Biochemist: This site's strands and loops mix greasy side chains with polar groups, so a binder must displace water without leaving buried polar atoms unpaired. The target is a Clostridium protein containing the N-terminal domain of the ATP synthase F1 delta/epsilon subunit.

Its sequence is: MENSIKLIVSTPFKEHYNIDIKKIITESITGRIEILPKHSPLIAILKPALTEFEDINGEKHSFRSSKGLMEVTNNEVTIVCNNIENSN

The starting nanobody, numbered sequentially rather than by an antibody scheme, is: EVQLVESGGGLVQPGGSLRLSCAASGFTFRDYFMSWVRQAPGKGLEWIGVIGDGMPFLYNPSLKSLVTISRDNSKNTLYLQMNSLRAEDTATYYCARHGLDDSDSILGGLDIWGQGTTVTVSS

Backbone model:
Amino acid sequence: MENSIKLIVSTPFKEHYNIDIKKIITESITGRIEILPKHSPLIAILKPALTEFEDINGEKHSFRSSKGLMEVTNNEVTIVCNNIENSN
Amino acid sequence: EVQLVESGGGLVQPGGSLRLSCAASGFTFRDYFMSWVRQAPGKGLEWIGVIGDGMPFLYNPSLKSLVTISRDNSKNTLYLQMNSLRAEDTATYYCARHGLDDSDSILGGLDIWGQGTTVTVSS
């Protein structure tokens, strides 16, 4: 767990991700944000964009989201938005 | 003129419930994320949660089991339902609108605030 941070991604209808990851990169309305383990507290408004993350095995994943909110605290990244479309 | 007006505060006994309302005017309410924030006497601001279009998005983890945020876009009104209230829930409760710019902090991202409504939990 030393090199990981928890990622939770939810819409009003379900929780899409609840996993440990090594990093996540997303797009806030003022620019690109990269979150690594033990990141300081942060709240950001996310614009509709592609979000990418790397799981604990080094595998890369992505999803596309509508406008949302990201909260980073207690070594946990929580993203909430109305709609998510997974990339293949 | 953009305005947020909270109501529904008052004195309540421990274990009780209370519903706060926030009437919004002067802007297109449904287009904005909205938050509730509280400030206990002598303490800093504590964010309670945020709601977007329809269902609640995110709550402060320490308060999640105690509160429910909802909104009625047809009435331009934001609500906070609080249950099982404790003395430490005594505070001034504010509704606030998230600006469209992002921020490094939740409080810095709130561009319009109401005047607050005071909740006192006392036996």

Structural biologist: Every structure and outcome here is a computed prediction, plausible but unmeasured.

Biochemist: Does the nanobody bind better with D53H in CDR2 and L100Q in CDR3?

Structural biologist: No, it is predicted to bind worse. One mutation removes a negative charge and the other adds polarity. Neither this mutant nor the start can be placed reliably on the target, so contacts offer no explanation.

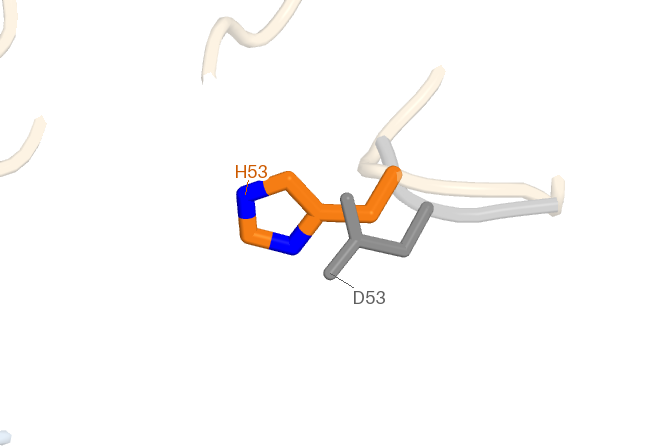
D53H, old binder overlaid on the new pose, with the old side chain gray and the new orange; target residues, blue in other close-ups, are too distant to draw. In every panel, a dashed line is a polar contact in that particular model; some don't hold up in repeat predictions, and the text doesn't count them.

Biochemist: True or false: V50F in CDR2 with I106N in CDR3 would cost some binding.

Structural biologist: True, predicted binding is lost. Valine grows into a ring and isoleucine becomes a polar amide, but the docking is uncertain and either could be responsible.

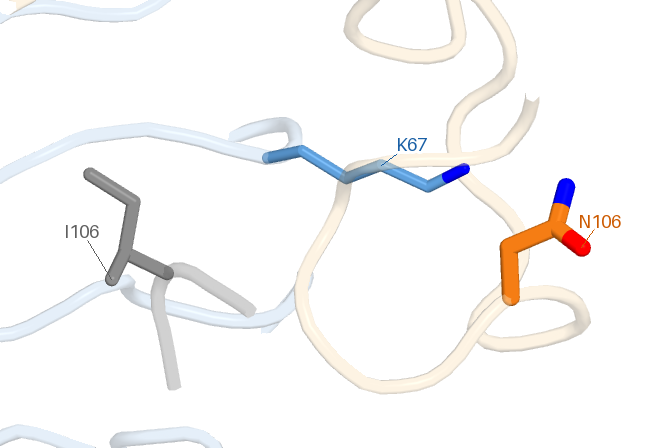
I106N with target Lys67, old binder overlaid on the new pose.

Biochemist: After F33W in CDR1, how well does it bind?

Structural biologist: Less well than before, the prediction suggests. Tryptophan is bulkier, but without a dependable structure I can't say whether it crowds anything.

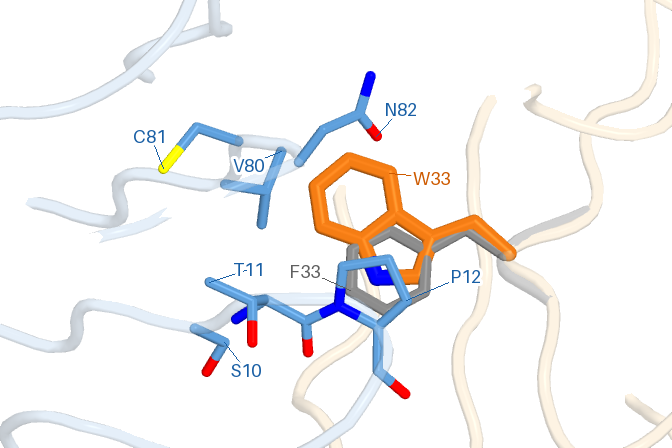
F33W with target Pro12, Val80 and Asn82, old binder overlaid on the new pose.

Biochemist: Is F33M with I106Y likely to strengthen binding?

Structural biologist: No, the pair is expected to weaken it. CDR1 loses an aromatic ring while CDR3 gains one, and the binding geometry remains unclear.

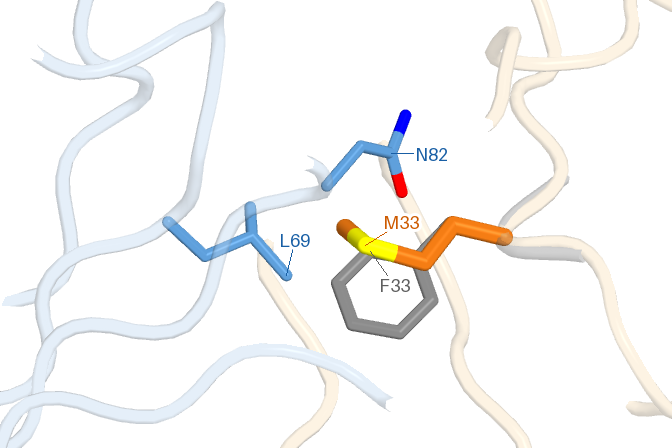
F33M with target Leu69 and Asn82, old binder overlaid on the new pose.

Biochemist: Does it bind better with D31Q in CDR1 and L58W in CDR2?

Structural biologist: No, worse by prediction. This mutant neutralizes an acid and enlarges a hydrophobic side chain, with no trustworthy contacts to interpret.

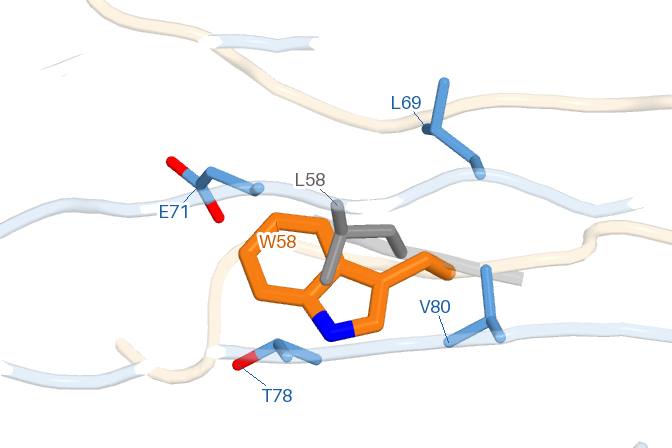
L58W with target Leu69, Glu71, Thr78 and Val80.

Biochemist: True or false: L58W alone would cost some binding.

Structural biologist: True, computed binding falls without D31Q too. I infer that leucine suits this position better than a broad indole, though the placement is still doubtful.

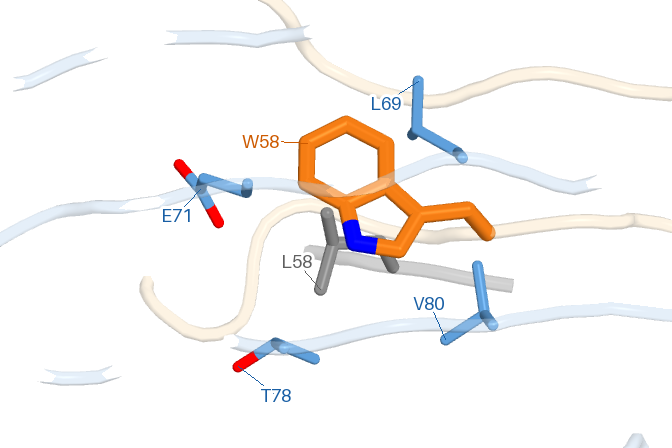
L58W with target Leu69, Glu71, Thr78 and Val80.

Biochemist: How well does it bind after F57P in CDR2?

Structural biologist: About as well as before, as modelled. The aromatic ring seems dispensable, although no settled structure shows why. The start remains the incumbent, our best design so far.

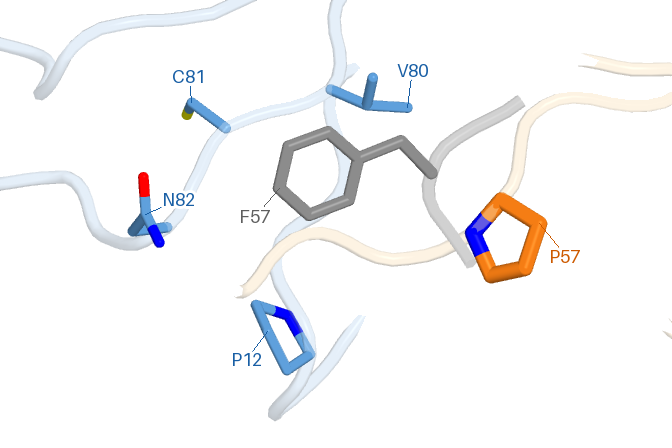
F57P with target Pro12, Val80, Cys81 and Asn82.

Biochemist: Is D53N likely to strengthen binding?

Structural biologist: No, it is predicted to weaken it. Asparagine keeps roughly the shape of aspartate without the charge. Histidine also removes that charge, so the carboxylate may matter, but I can't assign it a partner.

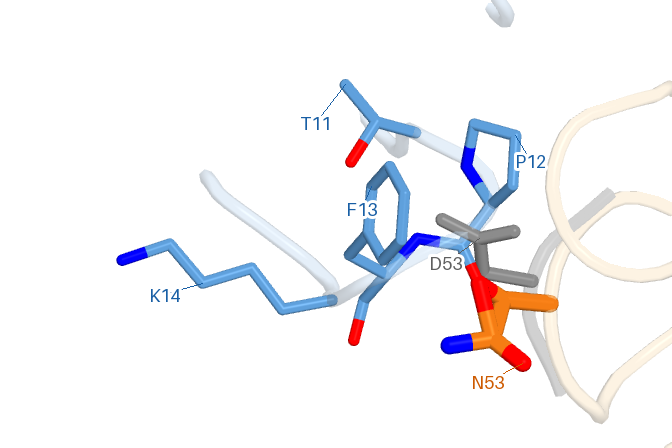
D53N with target Thr11, Pro12, Phe13 and Lys14, old binder overlaid on the new pose.

Biochemist: Does it bind better with F33Y?

Structural biologist: No, modelled binding is worse, with only a hydroxyl added. The orientation is unresolved, but alongside the tryptophan and methionine mutants, this suggests a preference for phenylalanine itself.

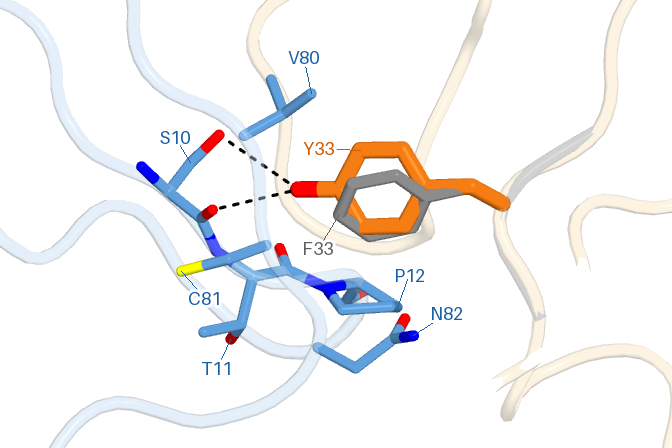
F33Y with target Pro12, Val80 and Asn82, old binder overlaid on the new pose.

Biochemist: True or false: D104Y in CDR3 would cost some binding.

Structural biologist: False; it gains predicted binding and becomes the incumbent. The nanobody now has a credible placement, with its Tyr104 just brushing Pro41 in a target loop. So light a touch hardly explains the gain. Removing an acid from an aspartate-rich CDR3 may matter as much as adding the ring.

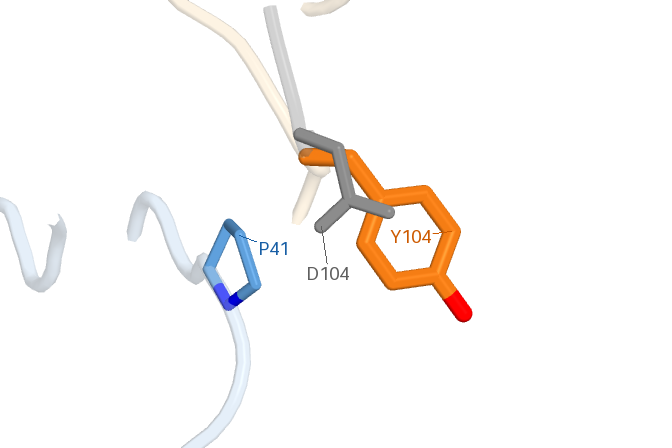
D104Y with target Pro41, old binder overlaid on the new pose.

Biochemist: After adding H98M and D101Y, both in CDR3, how well does it bind?

Structural biologist: Far better than before, by prediction, and both mutations carry forward. The binder's His98 has no persistent contact with the target, whereas Met98 rests against the target's strand residues Ile45 and Leu69. Binder Asp101 only grazes target Thr30, and Tyr101 skims Ile29, Thr30 and Ile43. The binder's Val50 also settles against Leu69.

A flexible, nonpolar methionine plausibly covers that greasy surface better than histidine, but the two mutations arrive together, so neither takes sole credit.

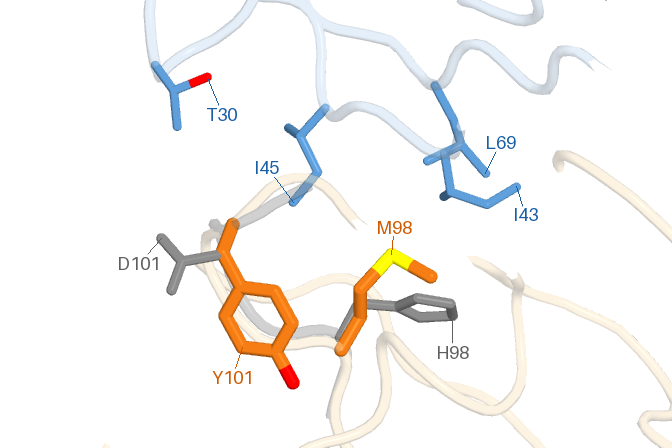
H98M and D101Y with target Thr30, Ile43, Ile45 and Leu69.

Biochemist: Is F57Y with I106F likely to strengthen binding?

Structural biologist: No, it is expected to weaken it relative to the incumbent. Binder Phe57 lies against target Val80, Cys81 and Asn82, while Tyr57 makes no lasting contact. Binder Ile106 leans on target Ile43, and Phe106 extends to Leu69 and Glu71 as well. The larger ring might shield that glutamate from water unfavorably, but the two effects can't be separated.

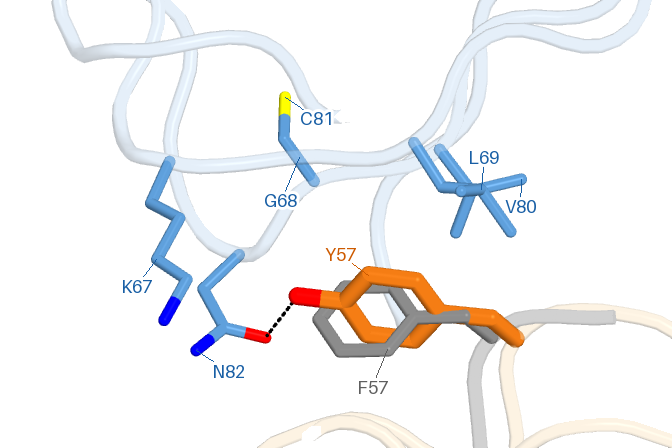
F57Y with target Lys67, Leu69, Val80, Cys81 and Asn82.

Biochemist: Does it bind better with V50N?

Structural biologist: No, the prediction is far worse. Both valine and asparagine sit against target Leu69, so the contact survives while its chemistry changes. The likely penalty comes from taking an amide out of water and setting it beside a hydrocarbon side chain that offers no hydrogen bond in return.

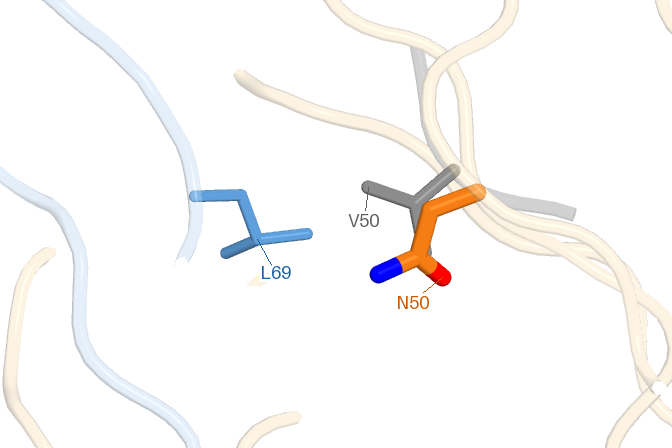
V50N with target Leu69.

Biochemist: True or false: F57P with M98L would cost some binding.

Structural biologist: False; computed binding improves, making this mutant the incumbent. Binder Pro57 gives up phenylalanine's packing against target Val80, Cys81 and Asn82. Binder Leu98 only brushes target Ile43 and Leu69, where methionine presses on Ile45 and Leu69.

Elsewhere, the backbones of binder Asp53 and Gly54 gain hydrogen bonds to target Asn82, and binder Met55 trades target Pro12 for Lys67. The binder's Leu100 and Asp102 lose their packing against target Ile29 and Leu42, respectively. Proline restricts the backbone and may shape CDR2 for those new bonds. Still, F57P alone looks neutral in the starting design, so the gain may depend on M98L or the earlier CDR3 mutations.

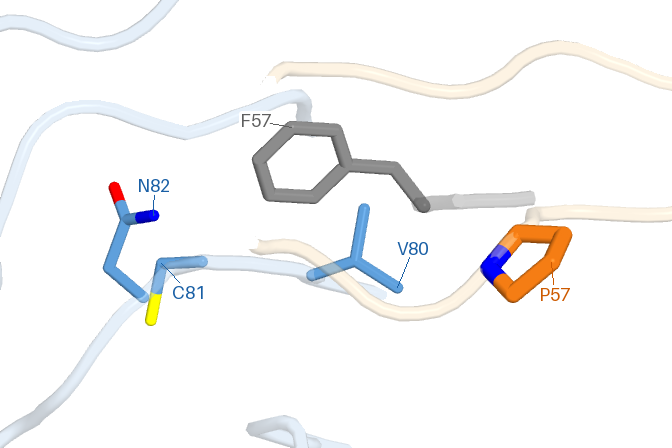
F57P with target Val80, Cys81 and Asn82.

Biochemist: After F33S in CDR1 and M55E in CDR2, how well does it bind?

Structural biologist: Far less well, according to the prediction. In the incumbent, Phe33 covers target Ile45, Lys67, Gly68 and Leu69, while binder Met55 lies across target Lys67, Gly68, Cys81 and Asn82. The mutant no longer docks convincingly. Serine is probably too small and polar to replace the ring, and glutamate is costly to bury, though either could dominate.

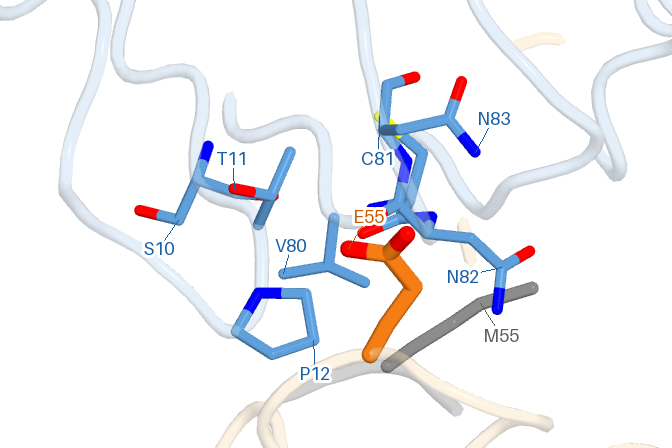
M55E with target Pro12, Val80, Cys81 and Asn82, mutant overlaid on the earlier design's pose.

Biochemist: Is D31S in CDR1 with G54S in CDR2 likely to strengthen binding?

Structural biologist: No, it is predicted to weaken it. Both serines keep the existing backbone hydrogen bonds, from binder position 31 to target Lys67 and from position 54 to target Asn82. The binder's neighboring Asp53, however, loses its bond to Asn82. Glycine may permit a turn that serine distorts, but D31S could also contribute.

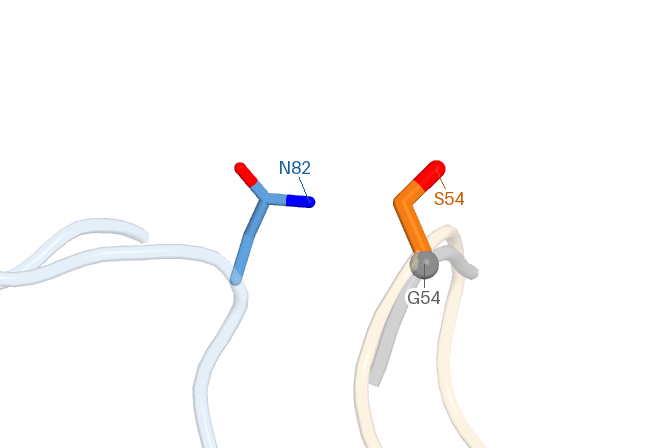
G54S with target Asn82.

Biochemist: Which design ranks highest overall?

Structural biologist: The one carrying F57P, H98L, D101Y and D104Y relative to the start. It is predicted to bind far better than the start, with a confidently modelled interface.

Its sequence is: EVQLVESGGGLVQPGGSLRLSCAASGFTFRDYFMSWVRQAPGKGLEWIGVIGDGMPPLYNPSLKSLVTISRDNSKNTLYLQMNSLRAEDTATYYCARLGLYDSYSILGGLDIWGQGTTVTVSS

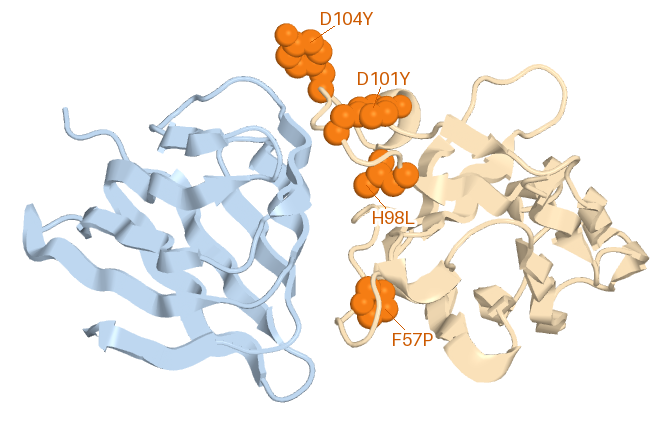
The final complex, target pale blue and binder pale orange, with side chains that differ from the start as orange spheres.

Biochemist: So what does this target want from a binder?

Structural biologist: The predictions favor nonpolar cover for its strands, with binder Phe33 over Ile45 and Leu69, Val50 against Leu69, and Ile106 against Ile43. In CDR2, Met55 spans target Lys67 and Cys81, Pro56 meets target Pro12 and Val80, and Leu58 meets target Glu71 and Thr78. The favored combination also has proline at 57, leucine at 98 and tyrosines at 101 and 104, though these touch little or nothing.

Polar groups get modelled hydrogen-bond partners. The binder's backbone engages target Lys67 through Asp31, target Asn82 through Asp53 and Gly54, and the target's Ile43 backbone through Ser103. Binder Asp102 bonds to target Ser28, Thr30 and the Ile45 backbone, so some CDR3 acidity looks worth keeping.

The predictions argue against a polar amide at binder position 50, replacing Phe33 or Asp53, and tryptophan at 58. Less certainly, because the evidence comes from paired mutations, they disfavor glutamate at 55, serine at 54, and aromatic or polar replacements for Ile106.